Side-chain swaps in an antibody Fv against a yippee-like protein

The target is protein yippee-like from Trypanosoma congolense, or possibly one domain of it: MVQRFRVLMGGSEGYSCRRCGAHLCDVGDVISREFRGKHGKAYLVNRCFNFYFGPPEEKELRTGKHIVRDTFCSNCDAYFGWTYDFAYEDKQRYKISRFVMERKLLQLVSVPPPSPTGGEVAT

The starting Fv, with each chain numbered sequentially, is: VH: EVQLVESGGGLVQPGGSLRLSCAASGFTFNLYYMHWVRQAPGKGLEWVASILVVVGLTYYADSVKGRFTISADTSKNTAYLQMNSLRAEDTAVYYCAREYGVPFDYWGQGTLVTVSS VL: DIQMTQSPSSLSASVGDRVTITCRASQRVYGIGLVAWYQQKPGKAPKLLIYSASRLQSGVPSRFSGSRSGTDFTLTISSLQPEDFATYYCQQYGYGNSFTFGQGTKVEIK

Predicted starting complex, target first:
């Protein structure tokens, strides 16, 4: 099984799948640390990598009714959170297209910066 | 059995309008994304528009934005594509497709739209 | 604004051959790995084979597989069958508001 590729530039930190280590998001994409998932504390995150969606579901959350899709690690199939497709309450619509990531299902990973002649930019 | 049946295609002059329909059966329509994808003769596939049926949330390709409108009627299990200001480059077979977690898992057989003088 | 470039544009192979088709994303895609593969036979609608880069759709023969390395995505047919004559498309369907198909690869059986 080919592990999902990620590109990390410079010294950076990311959250990876706790089960398999696949990179799921960059720390710089965390919008809020004050969210709650199904089983505890969660992050609201602007974008994710290396995942796939479950089906859309209507859910009654503490902040009102939403349409969400669960997210799963594409390398190992582990559930790690959900994304918001729609929020019925207007003041909740800032969440749309953003991700809730359950903290207990993640691990923080640091990547060292590239070599000292890092004036080269190649992609 | 899941079925999607497109209709409403035909010959139309540039600048004209046409409305396509996608009649769905075999599944609960309201929680799905419905999509229109077109294919010009001898060419590849091009996504056109999407709708999250239950709330009417829509998305469009830049090539059709402002000219095409996707909509849905849950009482008829039917999605629509209203095409205005048609151009020759809009000539294609138009498919509808559904998405429910898995992308575009069922497609209709398509309806041909020809835009020609 | 992501382009998906397929290669080759066409190929010919014999029954039993291993066939590989590659699709390259023009840049890193949010929701990377949200790539699907479709088979289209002449006069027919596309059929979903693979989603999420490597997941086999229900009812699709196990000779089809998908993989990813960086921005390169690969569809493999491990032993080509006569019914596999078709055009194959990759598709980026990442989270966001757009979907991009590759140009297609026509597979001809010799």
């Amino acid at each position: 099984m080919v592990q999902r590729f990620r590109v990390l530039m410079g010294g950076s930190e990311g959250y990876s799948c706790r089960r398999c280590g696949a990179h799921l998001c960059d720390v710089g994409d965390v919008i809020s640390r004050e969210f709650r998932g199904k089983h505890g504390k969660a992050y609201l995150v602007n974008r994710c990598f290396n995942f796939y969606f479950g089906p859309p579901e209507e859910k009654e959350l503490r902040t009102g009714k939403h349409i969400v899709r669960d997210t799963f690690c594409s390398n190992c199939d582990a559930y790690f959170g959900w994304t918001y497709d729609f929020a019925y309450e207007d003041k909740q619509r800032y969440k749309i297209s953003r991700f809730v990531m359950e903290r207990k299902l993640l691990q923080l990973v640091s990547v060292p910066p590239p070599s000292p002649t890092g004036g080269e930019v190649a992609t | 059995e899941v079925q999607l049946v497109e209709s409403g295609g035909g010959l139309v002059q540039p600048g004209g309008s046409l409305r396509l329909s996608c009649a769905a059966s075999g599944f609960t329509f309201n929680l799905y994304y419905m999509h229109w994808v077109r294919q010009a003769p001898g060419k590849g596939l091009e996504w056109v528009a999407s709708i999250l049926v239950v709330v009417g949330l829509t998305y469009y390709a830049d090539s059709v934005k402002g000219r095409f409108t996707i909509s849905a009627d849950t009482s008829k299990n039917t999605a629509y594509l209203q095409m205005n200001s048609l151009r020759a480059e809009d000539t294609a077979v138009y498919y509808c497709a559904r998405e429910y977690g898995v992308p575009f898992d069922y497609w209709g057989q398509g309806t041909l739209v020809t835009v020609s003088s | 604004d992501i382009q998906m470039t397929q290669s080759p544009s066409s190929l010919s192979a014999s029954v039993g051959d291993r066939v590989t088709i590659t699709c390259r994303a023009s840049q890193r895609v949010y929701g990377i790995g949200l790539v699907a593969w479709y088979q289209q036979k002449p006069g027919k609608a596309p059929k979903l084979l693979i989603y999420s880069a490597s997941r086999l759709q229900s009812g699709v023969p196990s000779r089809f597989s998908g993989s990813r390395s960086g921005t390169d995505f690969t569809l493999t047919i491990s032993s080509l069958q006569p019914e596999d004559f078709a055009t194959y498309y990759c598709q980026q369907y990442g989270y966001g508001n757009s979907f991009t198909f590759g140009q297609g690869t026509k597979v001809e059986i010799k």

Every structure and binding outcome here is a computed prediction, and none has been measured.

Heavy-chain E99->S with light-chain V29->I/Y95->D is predicted to place far below the parent sequence, here the starting Fv. In the parent, E99 forms a salt bridge with target R69, V29 grazes target F49, and Y95 lies against target S97 and F99, hydrogen-bonding to the S97 backbone. The mutant has no reliable pose. Losing the charge pair or the aromatic ring could be costly, but the swaps cannot be judged separately.

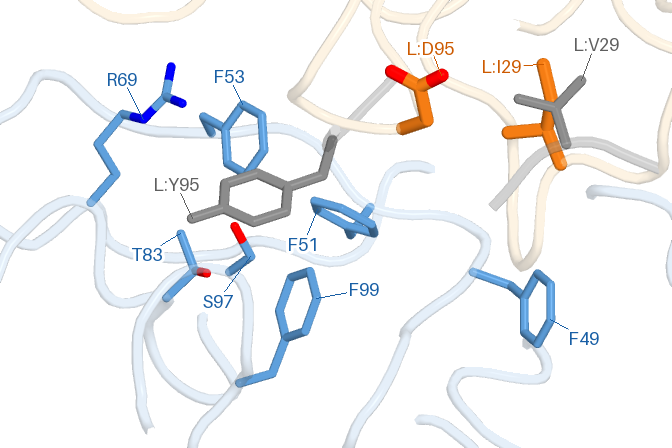
Light-chain Y95->D and V29->I on the parent's pose near target F49, S97 and F99, with old side chains gray, new ones orange and target residues blue. In every panel, a dashed line is a polar contact in that particular model; the discussion ignores those that don't recur across predictions.

For heavy-chain F29->N, predicted binding is far higher. Neither residue at this CDR-H1 position keeps steady contact with the target, but the pose shifts, and nearby heavy-chain L31 gains packing against target E58 and I67. The effect seems indirect, perhaps through a reseating of the loop. This mutant becomes the parent sequence.

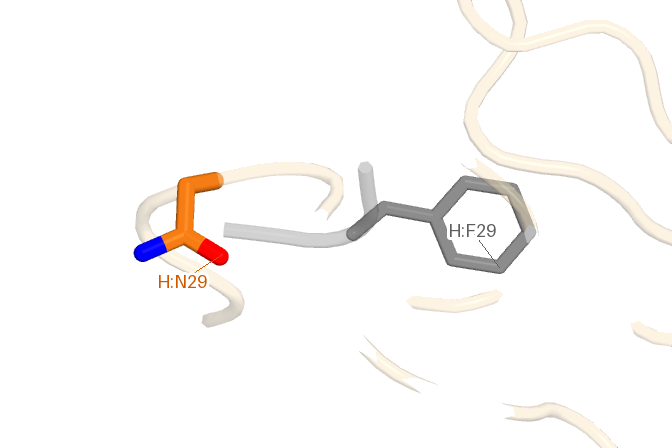
Heavy-chain F29->N, with the old binder laid onto the new pose and no target residue close enough to draw.

Light-chain I32->N brings no real change in predicted binding. In CDR-L1, I32 only brushes target C48, whereas N32 rests against target F49, and heavy-chain L52 gains contact with target I67. The position appears to tolerate a polar side chain, but the swap is not kept.

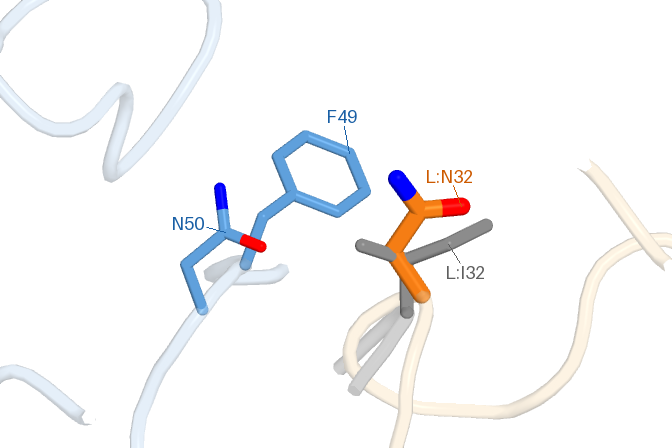
Light-chain I32->N beside target F49 and N50.

With heavy-chain L31->W in place, modelled binding is weaker than for the parent sequence. L31 fits against target P56, E57, E58 and I67, while tryptophan holds only E58 and I67. Heavy-chain Y33 and L52 gain some packing, but light-chain Y95 loses its packing on target S97. The rigid indole probably follows this surface less well than leucine.

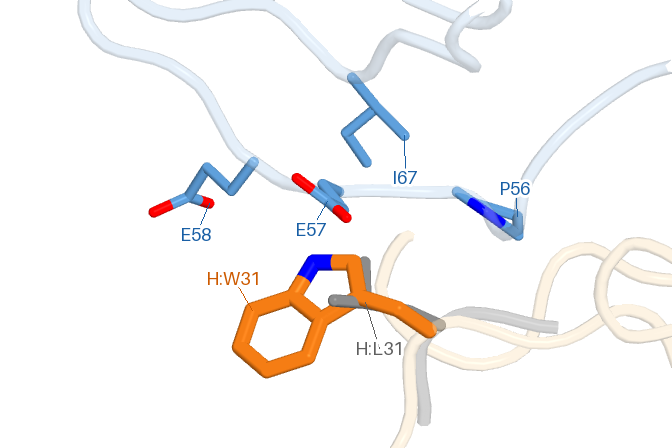
Heavy-chain L31->W with target P56, E57, E58 and I67.

The heavy-chain Y100->F mutant has lower predicted affinity than the parent sequence. Both rings pack from CDR-H3 against target P55 and P56, so the contacts do not explain the drop. A polar tip may suit the surroundings better than a bare ring.

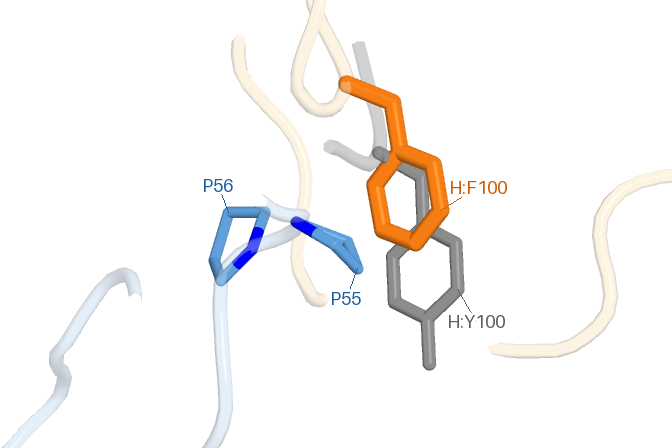
Heavy-chain Y100->F against target P55 and P56.

Light-chain Y30->I/I32->N/G33->N is computed to rank above the parent sequence. Position 30 gives up packing on target R47 for a light touch on F51, and N32 again meets target F49. Where G33 had no steady contact, N33 packs against target N50 and hydrogen-bonds to S74 and the F51 backbone. Light-chain G31 gains a backbone-to-backbone hydrogen bond with target N50, and heavy-chain L52 gains packing on I67. The new hydrogen bonds are a plausible cause, though only I32->N has been tried alone, and it was neutral. All three swaps enter the parent sequence.

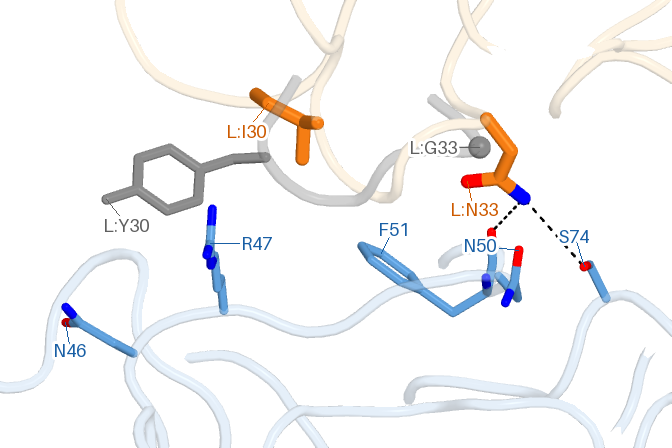
Light-chain Y30->I and G33->N among target R47, N50, F51 and S74.

For heavy-chain V55->W, expected binding is far lower. V55 in CDR-H2 nestles against a hydrophobic patch of target I67, F86 and Y88, and with tryptophan no dependable pose emerges. The patch probably lacks room for so large a ring.

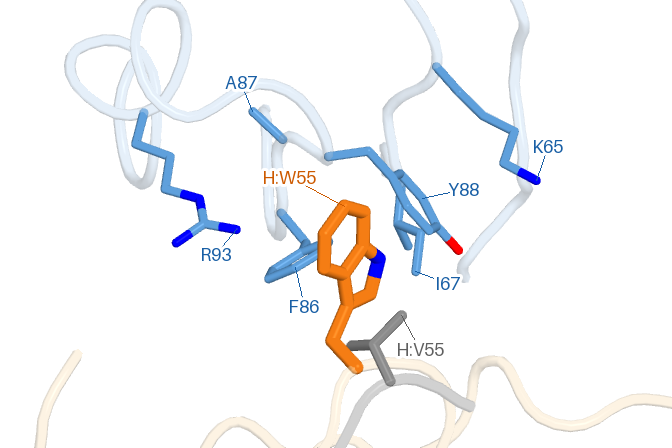
Heavy-chain V55->W laid onto the parent's pose near target I67, F86 and Y88.

Heavy-chain Y100->S with light-chain N32->T/Y95->N is a predicted regression from the parent sequence. S100 merely skims the target prolines, and T32 leaves target F49 for a faint contact with C48. Y95 had covered target F53, T83, S97 and F99 and hydrogen-bonded to T83, but N95 keeps only S97. Light-chain S52 gains a hydrogen bond to the target F51 backbone, while G31 and N33 lose theirs to the target backbone. Together the smaller side chains seem to leave too much surface uncovered.

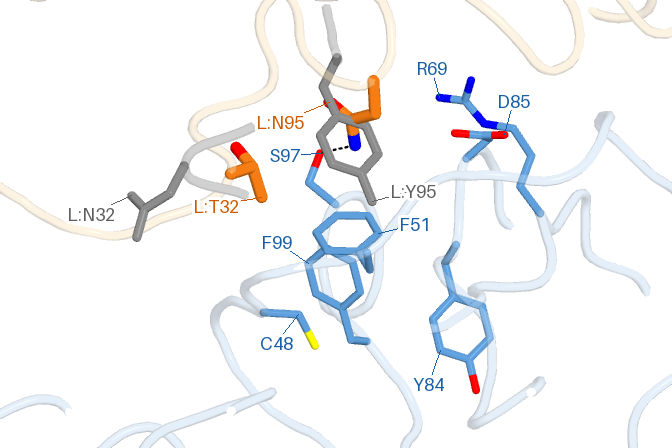
Light-chain Y95->N and N32->T with target C48, F51, S97 and F99.

With heavy-chain L31->S and light-chain R55->S/Y95->R in place, predicted binding is weaker. S31 retains only target P56, and S55 gives up both the packing on target Y52 and the salt bridge with D77. R95 keeps much of the tyrosine's footprint, though not target F99, and adds a salt bridge with D85 and a hydrogen bond to the Y84 backbone. Whatever arginine offers there, it apparently cannot offset the combined losses.

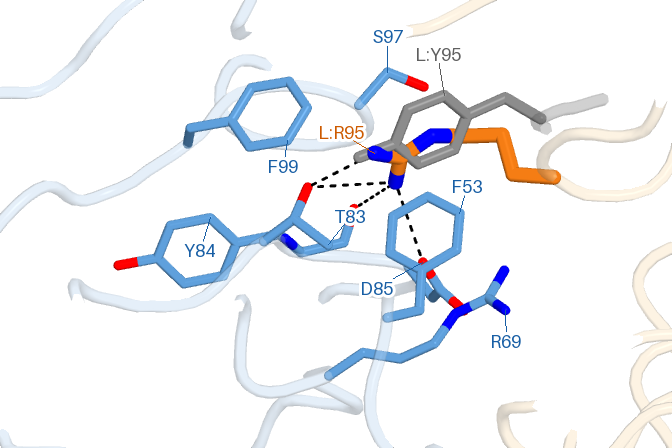
Light-chain Y95->R among target F53, T83, Y84, D85 and S97.

The light-chain R28->D/G31->D/G94->S mutant also has lower modelled affinity than the parent sequence. The charges look favorable, since R28 no longer sits near the like charge of target R47, and D31 forms a salt bridge with it. However, the backbone hydrogen bond from position 31 to target N50 disappears, and light-chain N33 loses its hold on N50 and the F51 backbone. S94 drops the glycine's slight contact with target F53 and R69. Backbone fit may matter more here than an added charge pair.

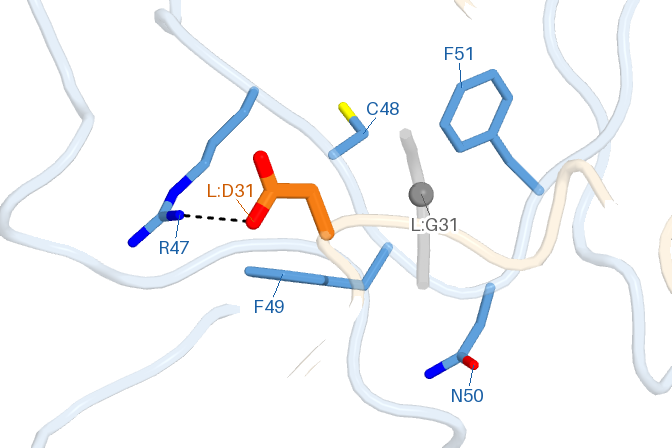
Light-chain G31->D beside target R47, F49 and N50.

Heavy-chain Y33->F is predicted to fall far below the parent sequence. Y33 in CDR-H1 packs against target D85 and hydrogen-bonds to it. Phenylalanine only grazes target P56, R69 and D85, and light-chain Y95 loses contact with target F99. As the swap removes just a hydroxyl, that group's bond to the aspartate is likely an anchor of the interface.

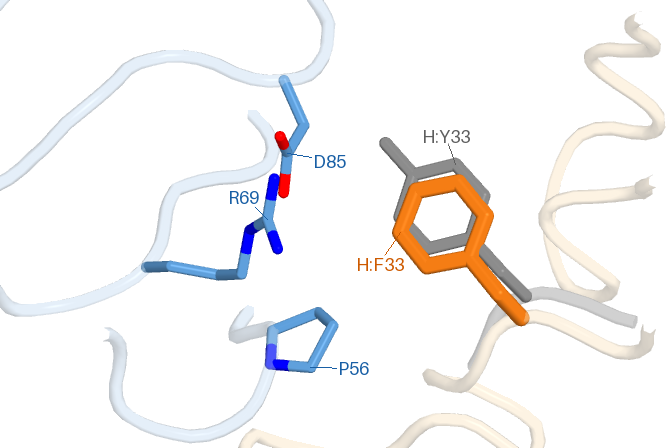
Heavy-chain Y33->F near target P56, R69 and D85.

For light-chain G31->N/N32->I/R55->L, computed binding is lower. I32 still lies against target F49 and L55 against target Y52, but the salt bridge with D77 is gone. N31 lacks the glycine's backbone bond to target N50, and light-chain Y95 loses its hydrogen bond to T83. Preserved packing does not seem to make up for these polar contacts, although no single swap can be blamed.

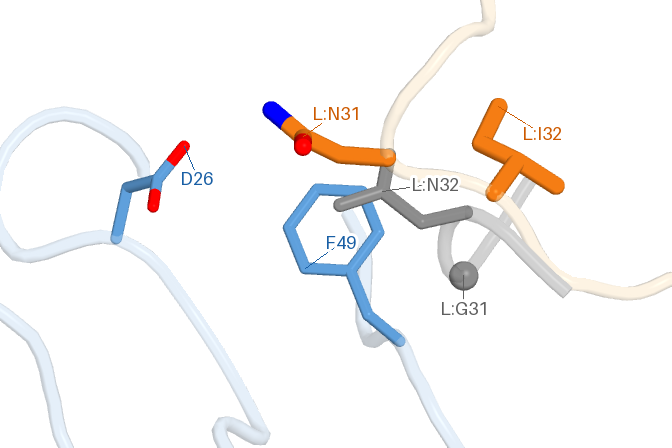
Light-chain G31->N and N32->I near target D26 and F49, with the old binder laid onto the new pose.

Light-chain G94->K is a step down from the parent sequence in predicted binding. G94 in CDR-L3 lightly touches target F53 and R69, while lysine finds no steady partner. Contacts also lapse between heavy-chain L52 and target I67, light-chain G31 and target N50, and light-chain Y95 and target F99. Glycine may allow a close approach that a side chain disturbs.

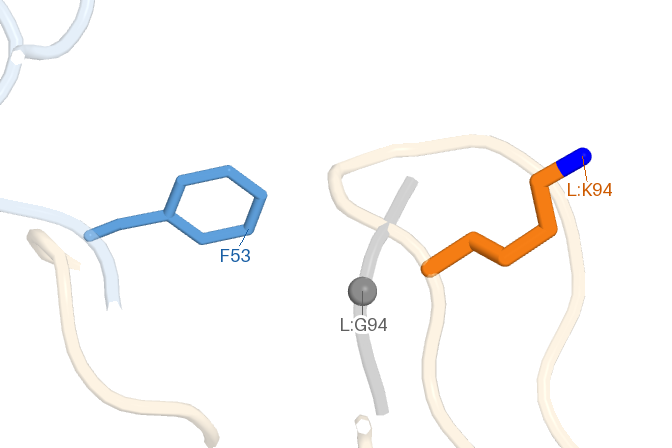
Light-chain G94->K near target F53.

With heavy-chain L52->R in place, binding is predicted to be far weaker. L52 in CDR-H2 packs against target I67, and the mutant yields no trustworthy pose. A long, charged side chain is presumably hard to bury at this nonpolar contact.

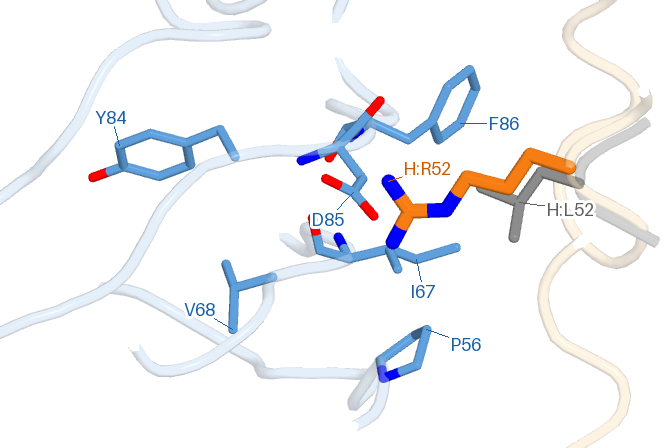
Heavy-chain L52->R laid onto the parent's pose near target P56, I67, D85 and F86.

The heavy-chain Y100->R mutant has about the same predicted affinity as the parent sequence. Arginine packs against target P55 but not P56. Heavy-chain V54 gains packing on target I67, while heavy-chain L31 loses target E58. An aromatic ring thus seems dispensable here, and the result fits a preference for a long side chain with a polar end. The parent keeps its tyrosine.

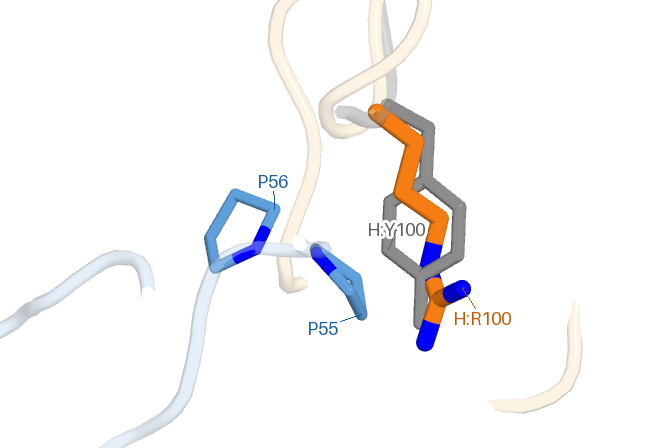
Heavy-chain Y100->R against target P55 and P56.

Heavy-chain V54->T is computed to place above the parent sequence. V54 in CDR-H2 only skims target I67, and T54 has no steady contact. Heavy-chain V55 loses packing on target Y88 and light-chain Y95 on F99, so the contacts do not account for the gain. Threonine may simply suit a largely unengaged position better than the similarly shaped, nonpolar valine. The swap is kept.

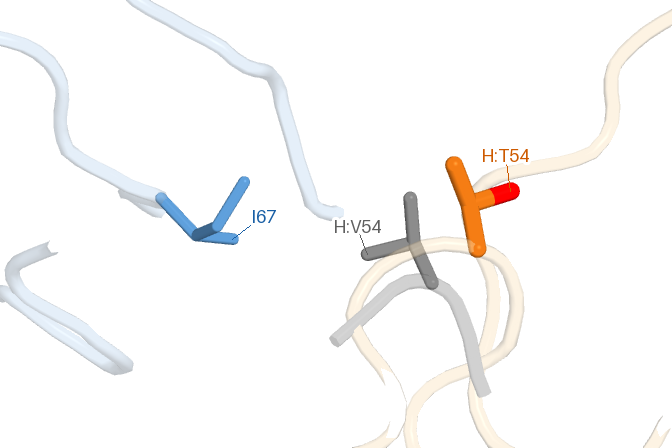
Heavy-chain V54->T near target I67.

This last mutant is the best design overall, with a confidently modelled interface and predicted binding far above that of the starting Fv. It carries heavy-chain F29->N/V54->T and light-chain Y30->I/I32->N/G33->N: VH: EVQLVESGGGLVQPGGSLRLSCAASGFTNNLYYMHWVRQAPGKGLEWVASILVTVGLTYYADSVKGRFTISADTSKNTAYLQMNSLRAEDTAVYYCAREYGVPFDYWGQGTLVTVSS VL: DIQMTQSPSSLSASVGDRVTITCRASQRVIGNNLVAWYQQKPGKAPKLLIYSASRLQSGVPSRFSGSRSGTDFTLTISSLQPEDFATYYCQQYGYGNSFTFGQGTKVEIK

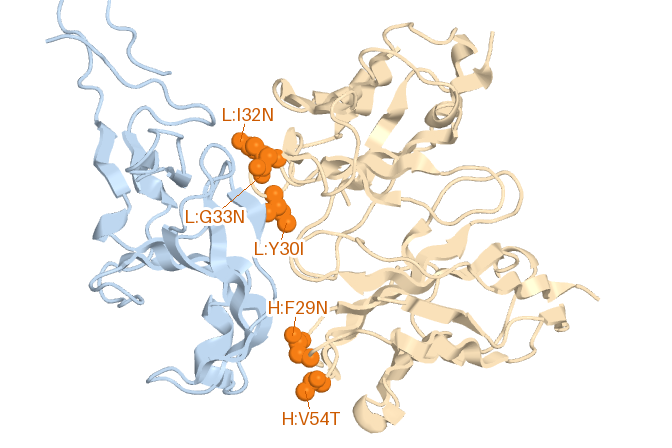
The final complex, with the target pale blue, the binder pale orange and side chains that differ from the start as orange spheres.

On the heavy-chain side, the predictions favor a tyrosine at 33 to hydrogen-bond with target D85, and moderately sized aliphatic residues at 31, 52 and 55 for the surface running through target P56, I67 and F86. Target P55 accepts tyrosine or arginine at 100. Polar residues are preferred at 29 and 54, although neither holds the target directly. The E99 salt bridge with target R69 persists in the best design but is never tested alone.

On the light-chain side, the predictions favor a CDR-L1 that packs along target F49, F51 and F53 and bonds to the target backbone through G31 and N33. They also favor keeping G94, R55 against target Y52 and D77, and Y95 across target F53, T83 and S97, though the evidence for 31, 33, 55 and 95 comes only from combined swaps. The changes they disfavor are tryptophan at heavy-chain 31 or 55, arginine at heavy-chain 52, loss of the hydroxyl in favor of phenylalanine at heavy-chain 33 or 100, and lysine at light-chain 94.